The target is a 4-oxalocrotonate tautomerase-like domain-containing protein from the Bacillus cereus group, possibly a single domain of it: MPIATIKTFKGALSKEQKVELHKRFADLMVEIEGKGNEEFRKFVILAIEEEEPINMGIGGVGGTDDIVKRITGIKEQS

The starting design is a 74-residue minibinder: GAIVFEVRFQSDVPDPEAPGGIHPVAFTLTVDERLRGVARPERPPLSRQARRIRERYIRLLADVLGVKRLVIRD

Predicted structure:
């Protein structure tokens, strides 16, 4: 049972991109793990997890450029 | 714009060349355009099958996002 999780910022993916991800990931797993058997599709799990930008950081800096600037400014005095 | 993704994948993949005919695959991808200047070697010694799955998944993400390539940080 292939299980994938995509964690990203809210707004980074459109609804149409999410629909395409669900379809294309399942197609890929049916091809390579399911060996072309469409019955395999029901075992494919993809979760798309979205975070508010401030909730998610890289290297101690979170969010979009605007959120990153605010969070960096907060470091003035904690 | 910066696109930041953490992607986790896990499966037991059939592999006729693996001992026991199954090869467990697990990997995590971090995609962050703000870290483009950070060069990373291609990643930990994955089996041939795991590398193929990872490469296909990276191409799928790039295609869905409408970009020509993703910056991957392991």
């Amino acid at each position: 049972m292939p299980i994938a999780t995509i964690k990203t910022f809210k707004g980074a993916l459109s609804k149409e991109q999410k629909v395409e991800l669900h379809k294309r990931f399942a197609d890929l797993m049916v091809e390579i793990e399911g060996k072309g058997n469409e019955e395999f599709r029901k075992f494919v799990i993809l979760a798309i997890e979205e975070e508010e930008p401030i909730n998610m950081g890289i290297g101690g800096v979170g969010g979009t450029d605007d959120i990153v600037k605010r969070i960096t400014g907060i470091k003035e005095q904690s | 714009g910066a696109i930041v993704f953490e992607v986790r994948f896990q499966s037991d993949v059939p592999d006729p060349e693996a001992p026991g005919g199954i090869h467990p695959v697990a990997f995590t991808l971090t995609v962050d355009e703000r870290l483009r200047g950070v060069a990373r070697p291609e990643r930990p010694p994955l089996s041939r099958q795991a590398r193929r799955i990872r490469e296909r998944y990276i191409r799928l993400l790039a295609d869905v996002l409408g970009v020509k390539r993703l910056v991957i940080r392991d």

The site combines a target strand, running from I3 to F9, with a neighboring helix. The binder's first strand pairs with the target strand through backbone hydrogen bonds, while binder F5, V7 and F9 make nonpolar contacts alongside. The binder's helix lies against the target helix, meeting hydrophobic L21, F25, L28 and I32 and charged R24 and E31. All structures and binding effects here are computed estimates, and none has been tested by experiment.

Each round makes substitutions in the running best, initially the starting design, and is judged against it.

## Round 1: positions 5 and 61

F5L + L61F leaves computed binding about level, so neither substitution is kept. In the binder's strand, F5 rests against target I6, T8 and L13, whereas leucine meets target F9 and makes a backbone hydrogen bond with K7. In the helix, L61 only grazes target I6 and L21, but phenylalanine settles against both and reaches F25. Shrinking one hydrophobic side chain may offset enlarging the other, or both may simply be tolerated.

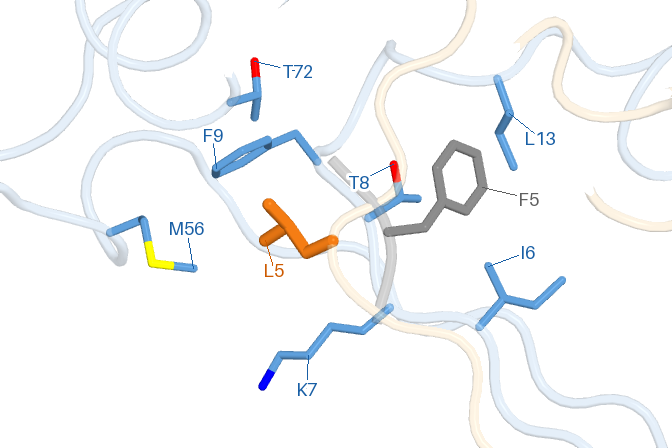
F5L near target I6, K7, T8, F9 and L13, with the old side chain gray, the new one orange and target residues blue. The close-ups each come from a single predicted structure, whose polar contacts are dashed; the text counts only contacts that most of the models share.

## Round 2: positions 34 and 64

R34K + V64D scores about the same as the running best and is set aside. Loop residue R34 has no steady contact, and lysine merely brushes target I74. In the helix, V64 gives up its contacts with target Q17, E20 and L21, and the aspartate forms a salt bridge with R24. The binder also shifts, with its Y57 leaving target A4 and F25 for M29. The new charge pair seems to be part of an even trade.

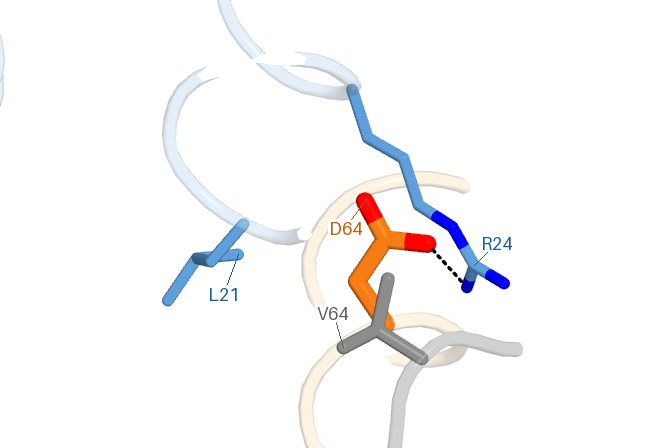
V64D beside target L21 and R24, with the old binder superimposed on the new pose.

## Round 3: positions 2 and 14

A2S + P14V is predicted to stabilize the complex and becomes the running best. The contacts offer little explanation. Binder S2, in a loop, just skims target I74, where alanine had no steady partner. Position 14, in the first strand, makes no lasting contact as either residue. Valine generally suits a strand better than proline, so the benefit could lie within the binder's own fold.

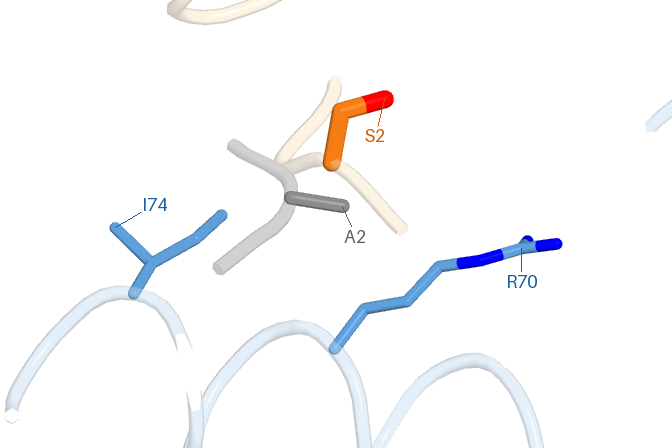
A2S near target R70 and I74.

## Round 4: positions 6 and 57

With E6L + Y57L, computed binding goes up, and both substitutions carry forward. Binder L6 keeps the backbone hydrogen bond to target K7 and adds a nonpolar contact with M56. In the helix, Y57 touches target A4, I6 and F25, while the smaller leucine retains only F25. Binder V7 now lies against target I6. Removing a bulky ring and its hydroxyl may let this hydrophobic region fit together more comfortably, though the round cannot separate the two substitutions.

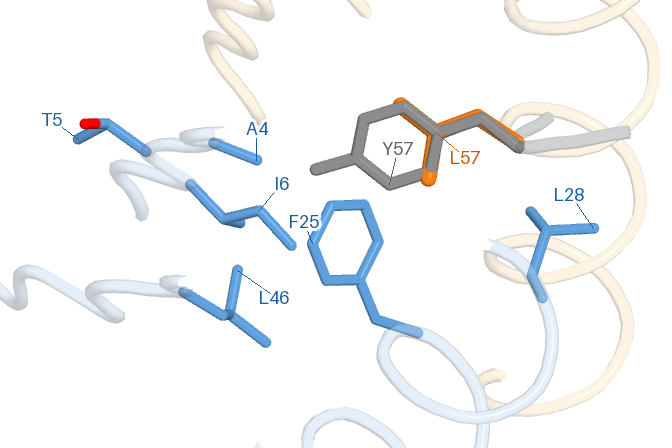
Y57L among target A4, I6, F25 and L28.

## Round 5: positions 6 and 10

L6E + Q10E makes no appreciable difference to predicted binding, and the running best stands. Restoring glutamate at binder position 6 loses the target M56 contact, and binder V4 loses its hydrogen bond to target T8. Positions 6 and 10 still pair with target K7 and I3. Those bonds use the backbone, which may explain the tolerance, and the result hints that Y57L mattered more in round 4.

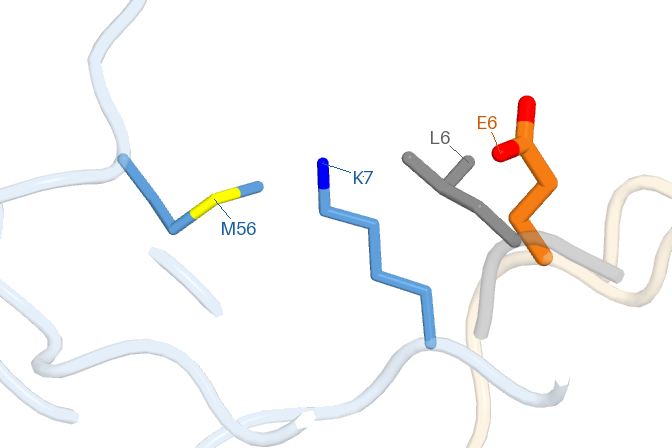
L6E beside target K7 and M56.

## Round 6: positions 9 and 56

F9G + R56Y scores far below the running best and is dropped. The variant cannot be placed reliably on the target, so only the old contacts can guide us. Binder F9 nestles among target P2, F25 and M29, and R56 lies along L28 while forming a salt bridge with E31. Glycine removes the ring and tyrosine removes the charge. Either loss could be responsible.

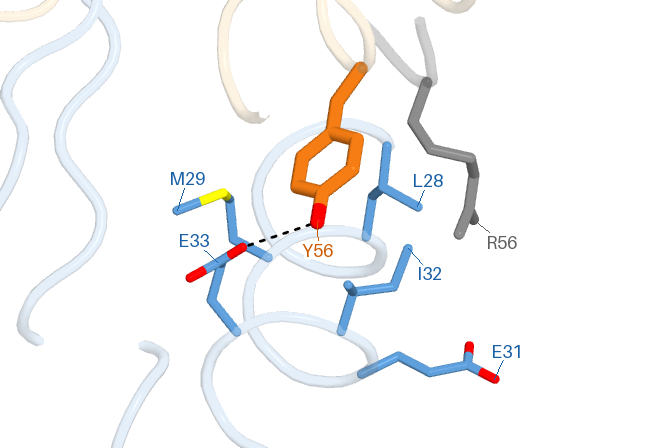
R56Y near target L28, E31 and I32.

## Round 7: positions 7 and 56

Computed binding falls steeply with V7G + R56N, which is discarded. Again the modeled placement is too uncertain to read. Binder V7 had rested on target I6, and glycine both removes that side chain and tends to loosen a strand. Asparagine is neutral and shorter than R56, so it cannot reproduce the salt bridge to target E31. Both are plausible causes.

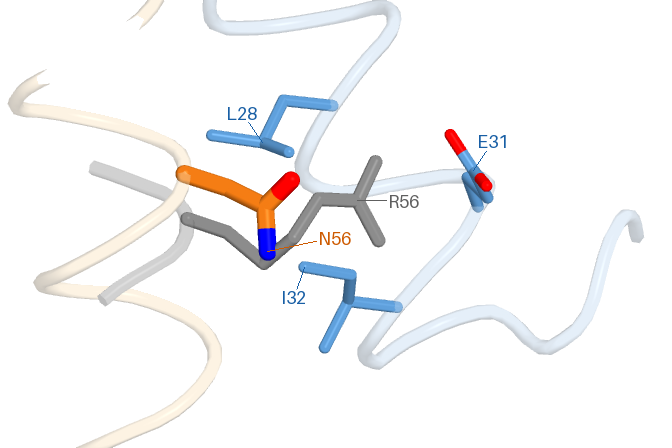
R56N near target L28, E31 and I32.

## Round 8: positions 9 and 67

F9V + V67L is predicted to destabilize the complex severely and is not kept. No dependable binding arrangement emerges. Binder V67 sits in a loop without a steady target contact, so suspicion falls mainly on position 9. Valine is hydrophobic, but probably too short to span target P2, F25 and M29 as phenylalanine does. That reading also fits the glycine in round 6.

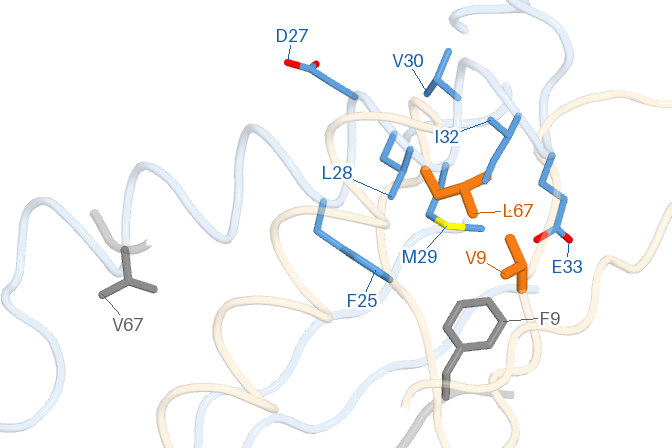
F9V + V67L near target F25, M29 and E33, with the variant superimposed on the earlier design's pose.

## Round 9: positions 8 and 34

Computed binding goes down with R8Y + R34F, leaving the running best unchanged. Binder Y8 preserves the backbone bond to target T5 and adds side-chain contact with it. Binder F34 keeps the contact that R34 now has with target I58 and also reaches target F9. These additions do not explain the decline, but they show that more contact need not mean better predicted binding.

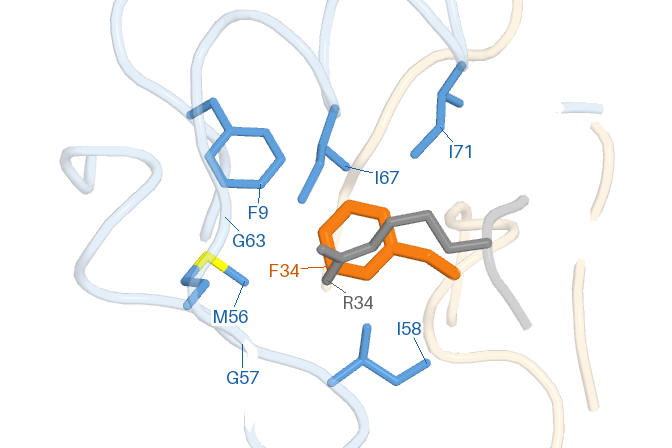
R34F near target F9, M56 and I58.

## Round 10: positions 6 and 10

L6E + Q10V scores level with the running best and is not adopted. As in round 5, binder E6 lets go of target M56 but keeps its backbone bond with K7. Binder V10 pairs with target I3 just as glutamine does. Amide, acidic and nonpolar side chains all preserve that bond, suggesting that position 10 contributes mainly its backbone.

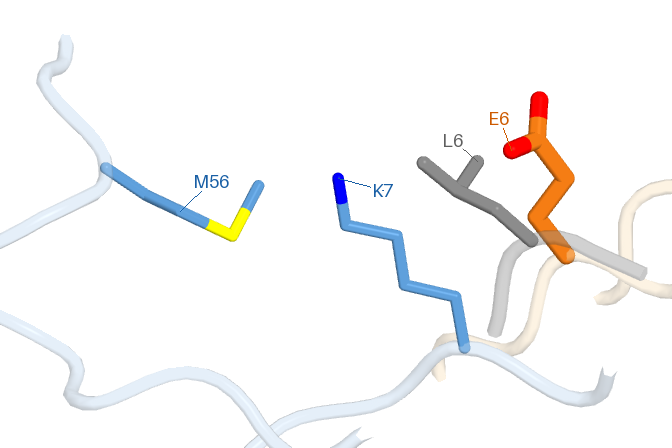
L6E next to target K7 and M56.

## Round 11: positions 11 and 67

S11G + V67I brings a large drop in computed binding and is rejected. Binder S11 sits against target P2 and hydrogen-bonds to E33, whereas glycine loses that bond and only grazes M1 and P2. Position 67 still has no steady partner. Farther along the strand, binder V4 and F5 lose target F9 and I6, respectively. New contacts with E33 from binder V14 and I53 evidently fail to compensate. The serine may help hold the strand in place.

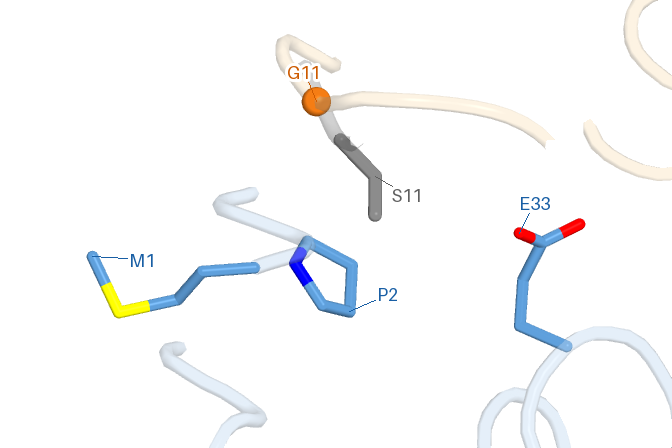
S11G beside target M1, P2 and E33.

## Round 12: positions 56 and 60

R56I + L60W is predicted to destabilize the complex greatly, so the running best stays. Binder I56 touches target L28 and I32 but cannot form the salt bridge with E31. Binder W60 keeps leucine's contacts with target R24, F25 and L28 and adds L21. Extra hydrophobic contact may be a poor exchange for the charge pair, or tryptophan may be too bulky. Replacing R56 has accompanied a large loss each time, though always alongside another substitution.

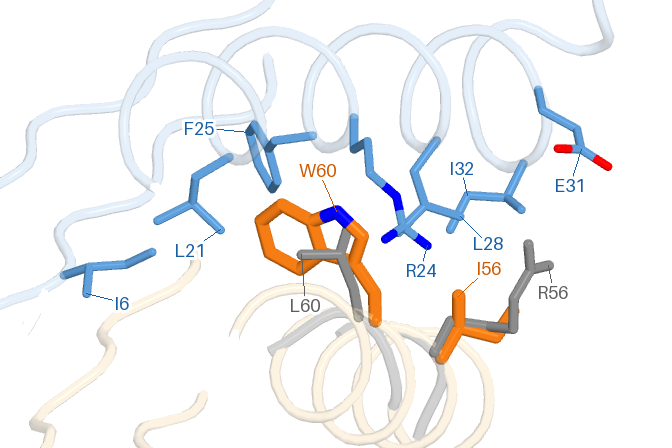
R56I + L60W against target L21, R24, F25, L28, E31 and I32.

## Round 13: positions 10 and 13

Q10E + V13I scores above the running best and replaces it. Binder E10 keeps the backbone bond to target I3, and I13 lies against E33 as valine did. Elsewhere, binder R52 gains a salt bridge with target E31, and I53 meets M29. Since Q10E brought no gain when paired with L6E, the larger isoleucine is the likelier contributor, perhaps by adjusting how the helix sits.

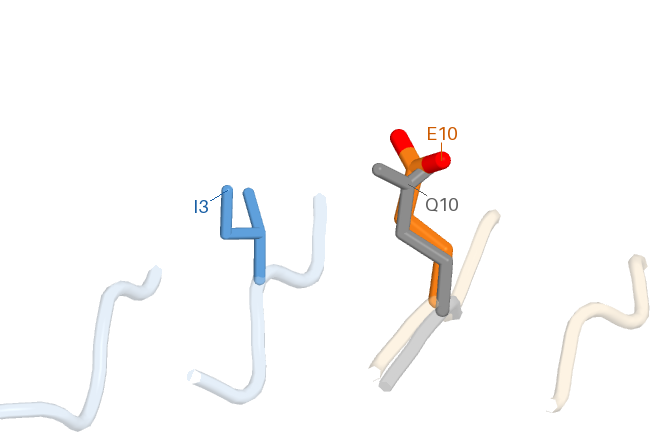
Q10E beside target I3.

## Round 14: positions 5 and 25

With F5H + V25F, computed binding goes down sharply, and both are discarded. Binder H5 hydrogen-bonds to target T8 and still touches L13, but loses phenylalanine's contact with I6. Binder F25, in the second strand, makes only glancing contact with target E33, where valine had no steady partner. Binder V4, I53 and L60 also lose contacts. Histidine may be too polar for this spot, although the larger residue at 25 could also disturb the binder's fold.

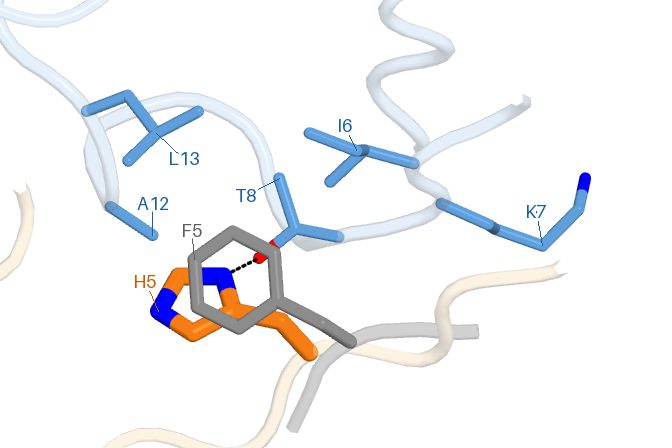
F5H near target I6, T8 and L13.

## Round 15: positions 52 and 60

R52H + L60E scores far below the running best and goes no further. The model finds no trustworthy placement for it. Binder R52 had paired with target E31 and leaned on I32, while L60 touched R24 and F25. Histidine is shorter than arginine and mostly neutral, and glutamate brings negative charge to a partly hydrophobic surface near target E31. Together they probably spoil the charge match between the helices.

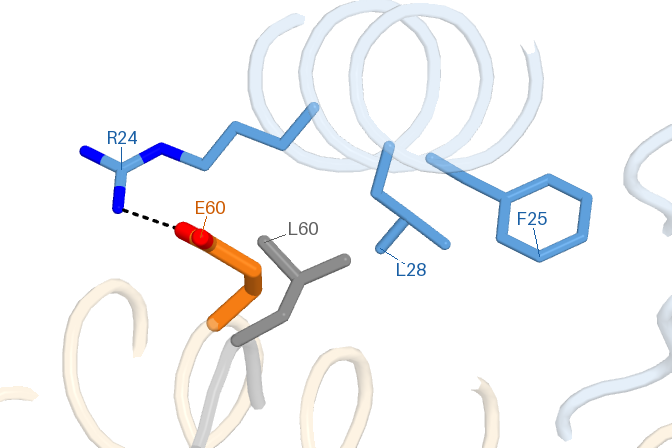
L60E near target R24, F25 and L28.

## Round 16: positions 8 and 60

R8Q + L60R raises computed binding and becomes the running best. Binder Q8 retains the backbone bond to target T5. Binder R60 leaves leucine's partners, target R24 and F25, to lie along L28 and I32 and form a salt bridge with E31. Binder R52 gives up E31 and I32, while L57 gains target M29 and I32, and S2 meets I67. Arginine's nonpolar stem and charged tip seem well matched to this surface, though R8Q may contribute too.

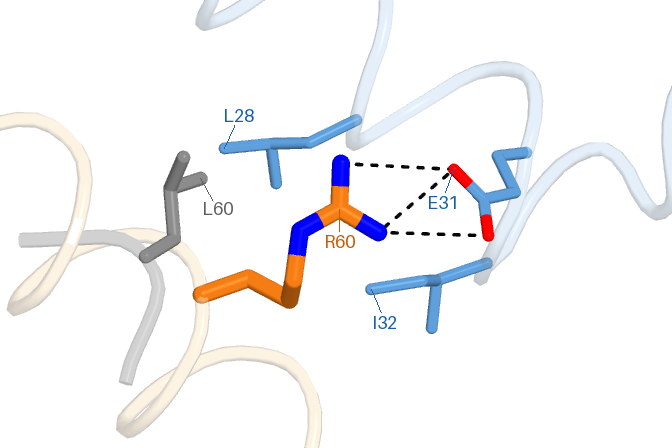
L60R beside target L28, E31 and I32, with the old binder superimposed on the new pose.

## Round 17: positions 5 and 60

F5H + R60L is predicted to destabilize the complex substantially and is not kept. Binder H5 again hydrogen-bonds to target T8, and L60 returns to R24 and F25, giving up the E31 salt bridge. The binder shifts, and its S2, I3 and V4 lose contact with target I67, I58 and F9, respectively. The reversal at 60 may account for part of the loss, but histidine at 5 has now accompanied large drops with two different partners.

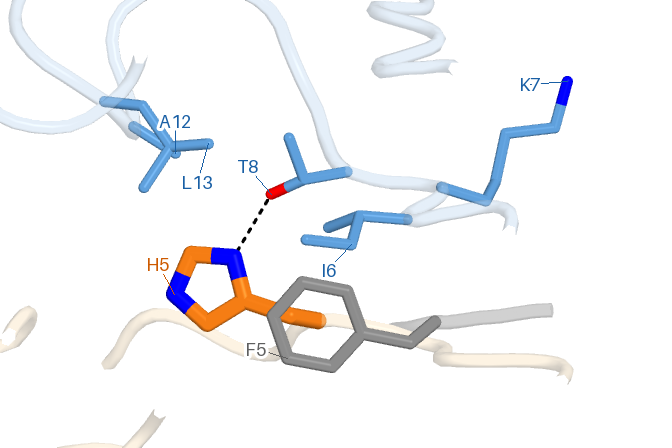
F5H among target I6, T8 and L13.

## The resulting design

The best design overall comes from round 16 and carries A2S + E6L + R8Q + Q10E + V13I + P14V + Y57L + L60R. It scores far above the start, and its interface is modeled with confidence.

Its sequence is: GSIVFLVQFESDIVDPEAPGGIHPVAFTLTVDERLRGVARPERPPLSRQARRIRERLIRRLADVLGVKRLVIRD

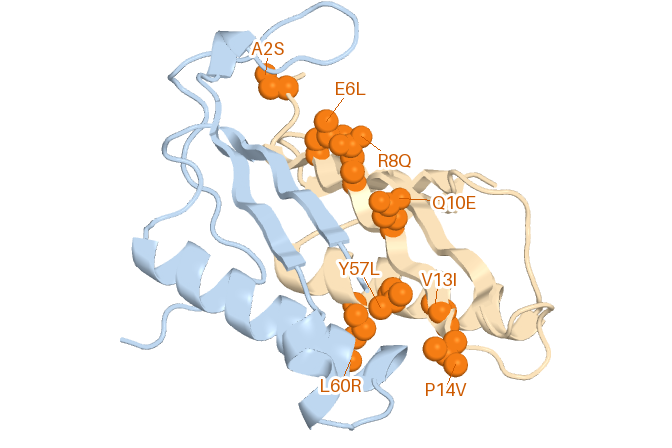
The whole final complex, with the target pale blue, the binder pale orange and side chains that differ from the start shown as orange spheres.

## What this target wants

Because substitutions came in pairs, these preferences are inferences. The predictions favor a binder strand whose positions 4, 6, 8 and 10 hydrogen-bond to target T8, K7, T5 and I3. Side chains at 6 and 10 can vary. The intervening positions appear more demanding: a hydrophobic residue at 5, valine at 7 against target I6, and a large aromatic at 9 against P2, F25 and M29. Serine at 11 and isoleucine at 13 suit the region around target E33.

On the binder's helix, the predictions favor arginines at 56 and 60, which pair with target E31 while covering nearby hydrophobic residues. Leucines at 57, 61 and 65 meet target M29, F25 and L21, respectively.

They disfavor glycine at binder positions 7, 9 and 11, a small side chain at 9, histidine at 5, loss of the charge at 56, and glutamate or tryptophan at 60. Aromatic bulk added at the interface brought no predicted gain in any pair tried.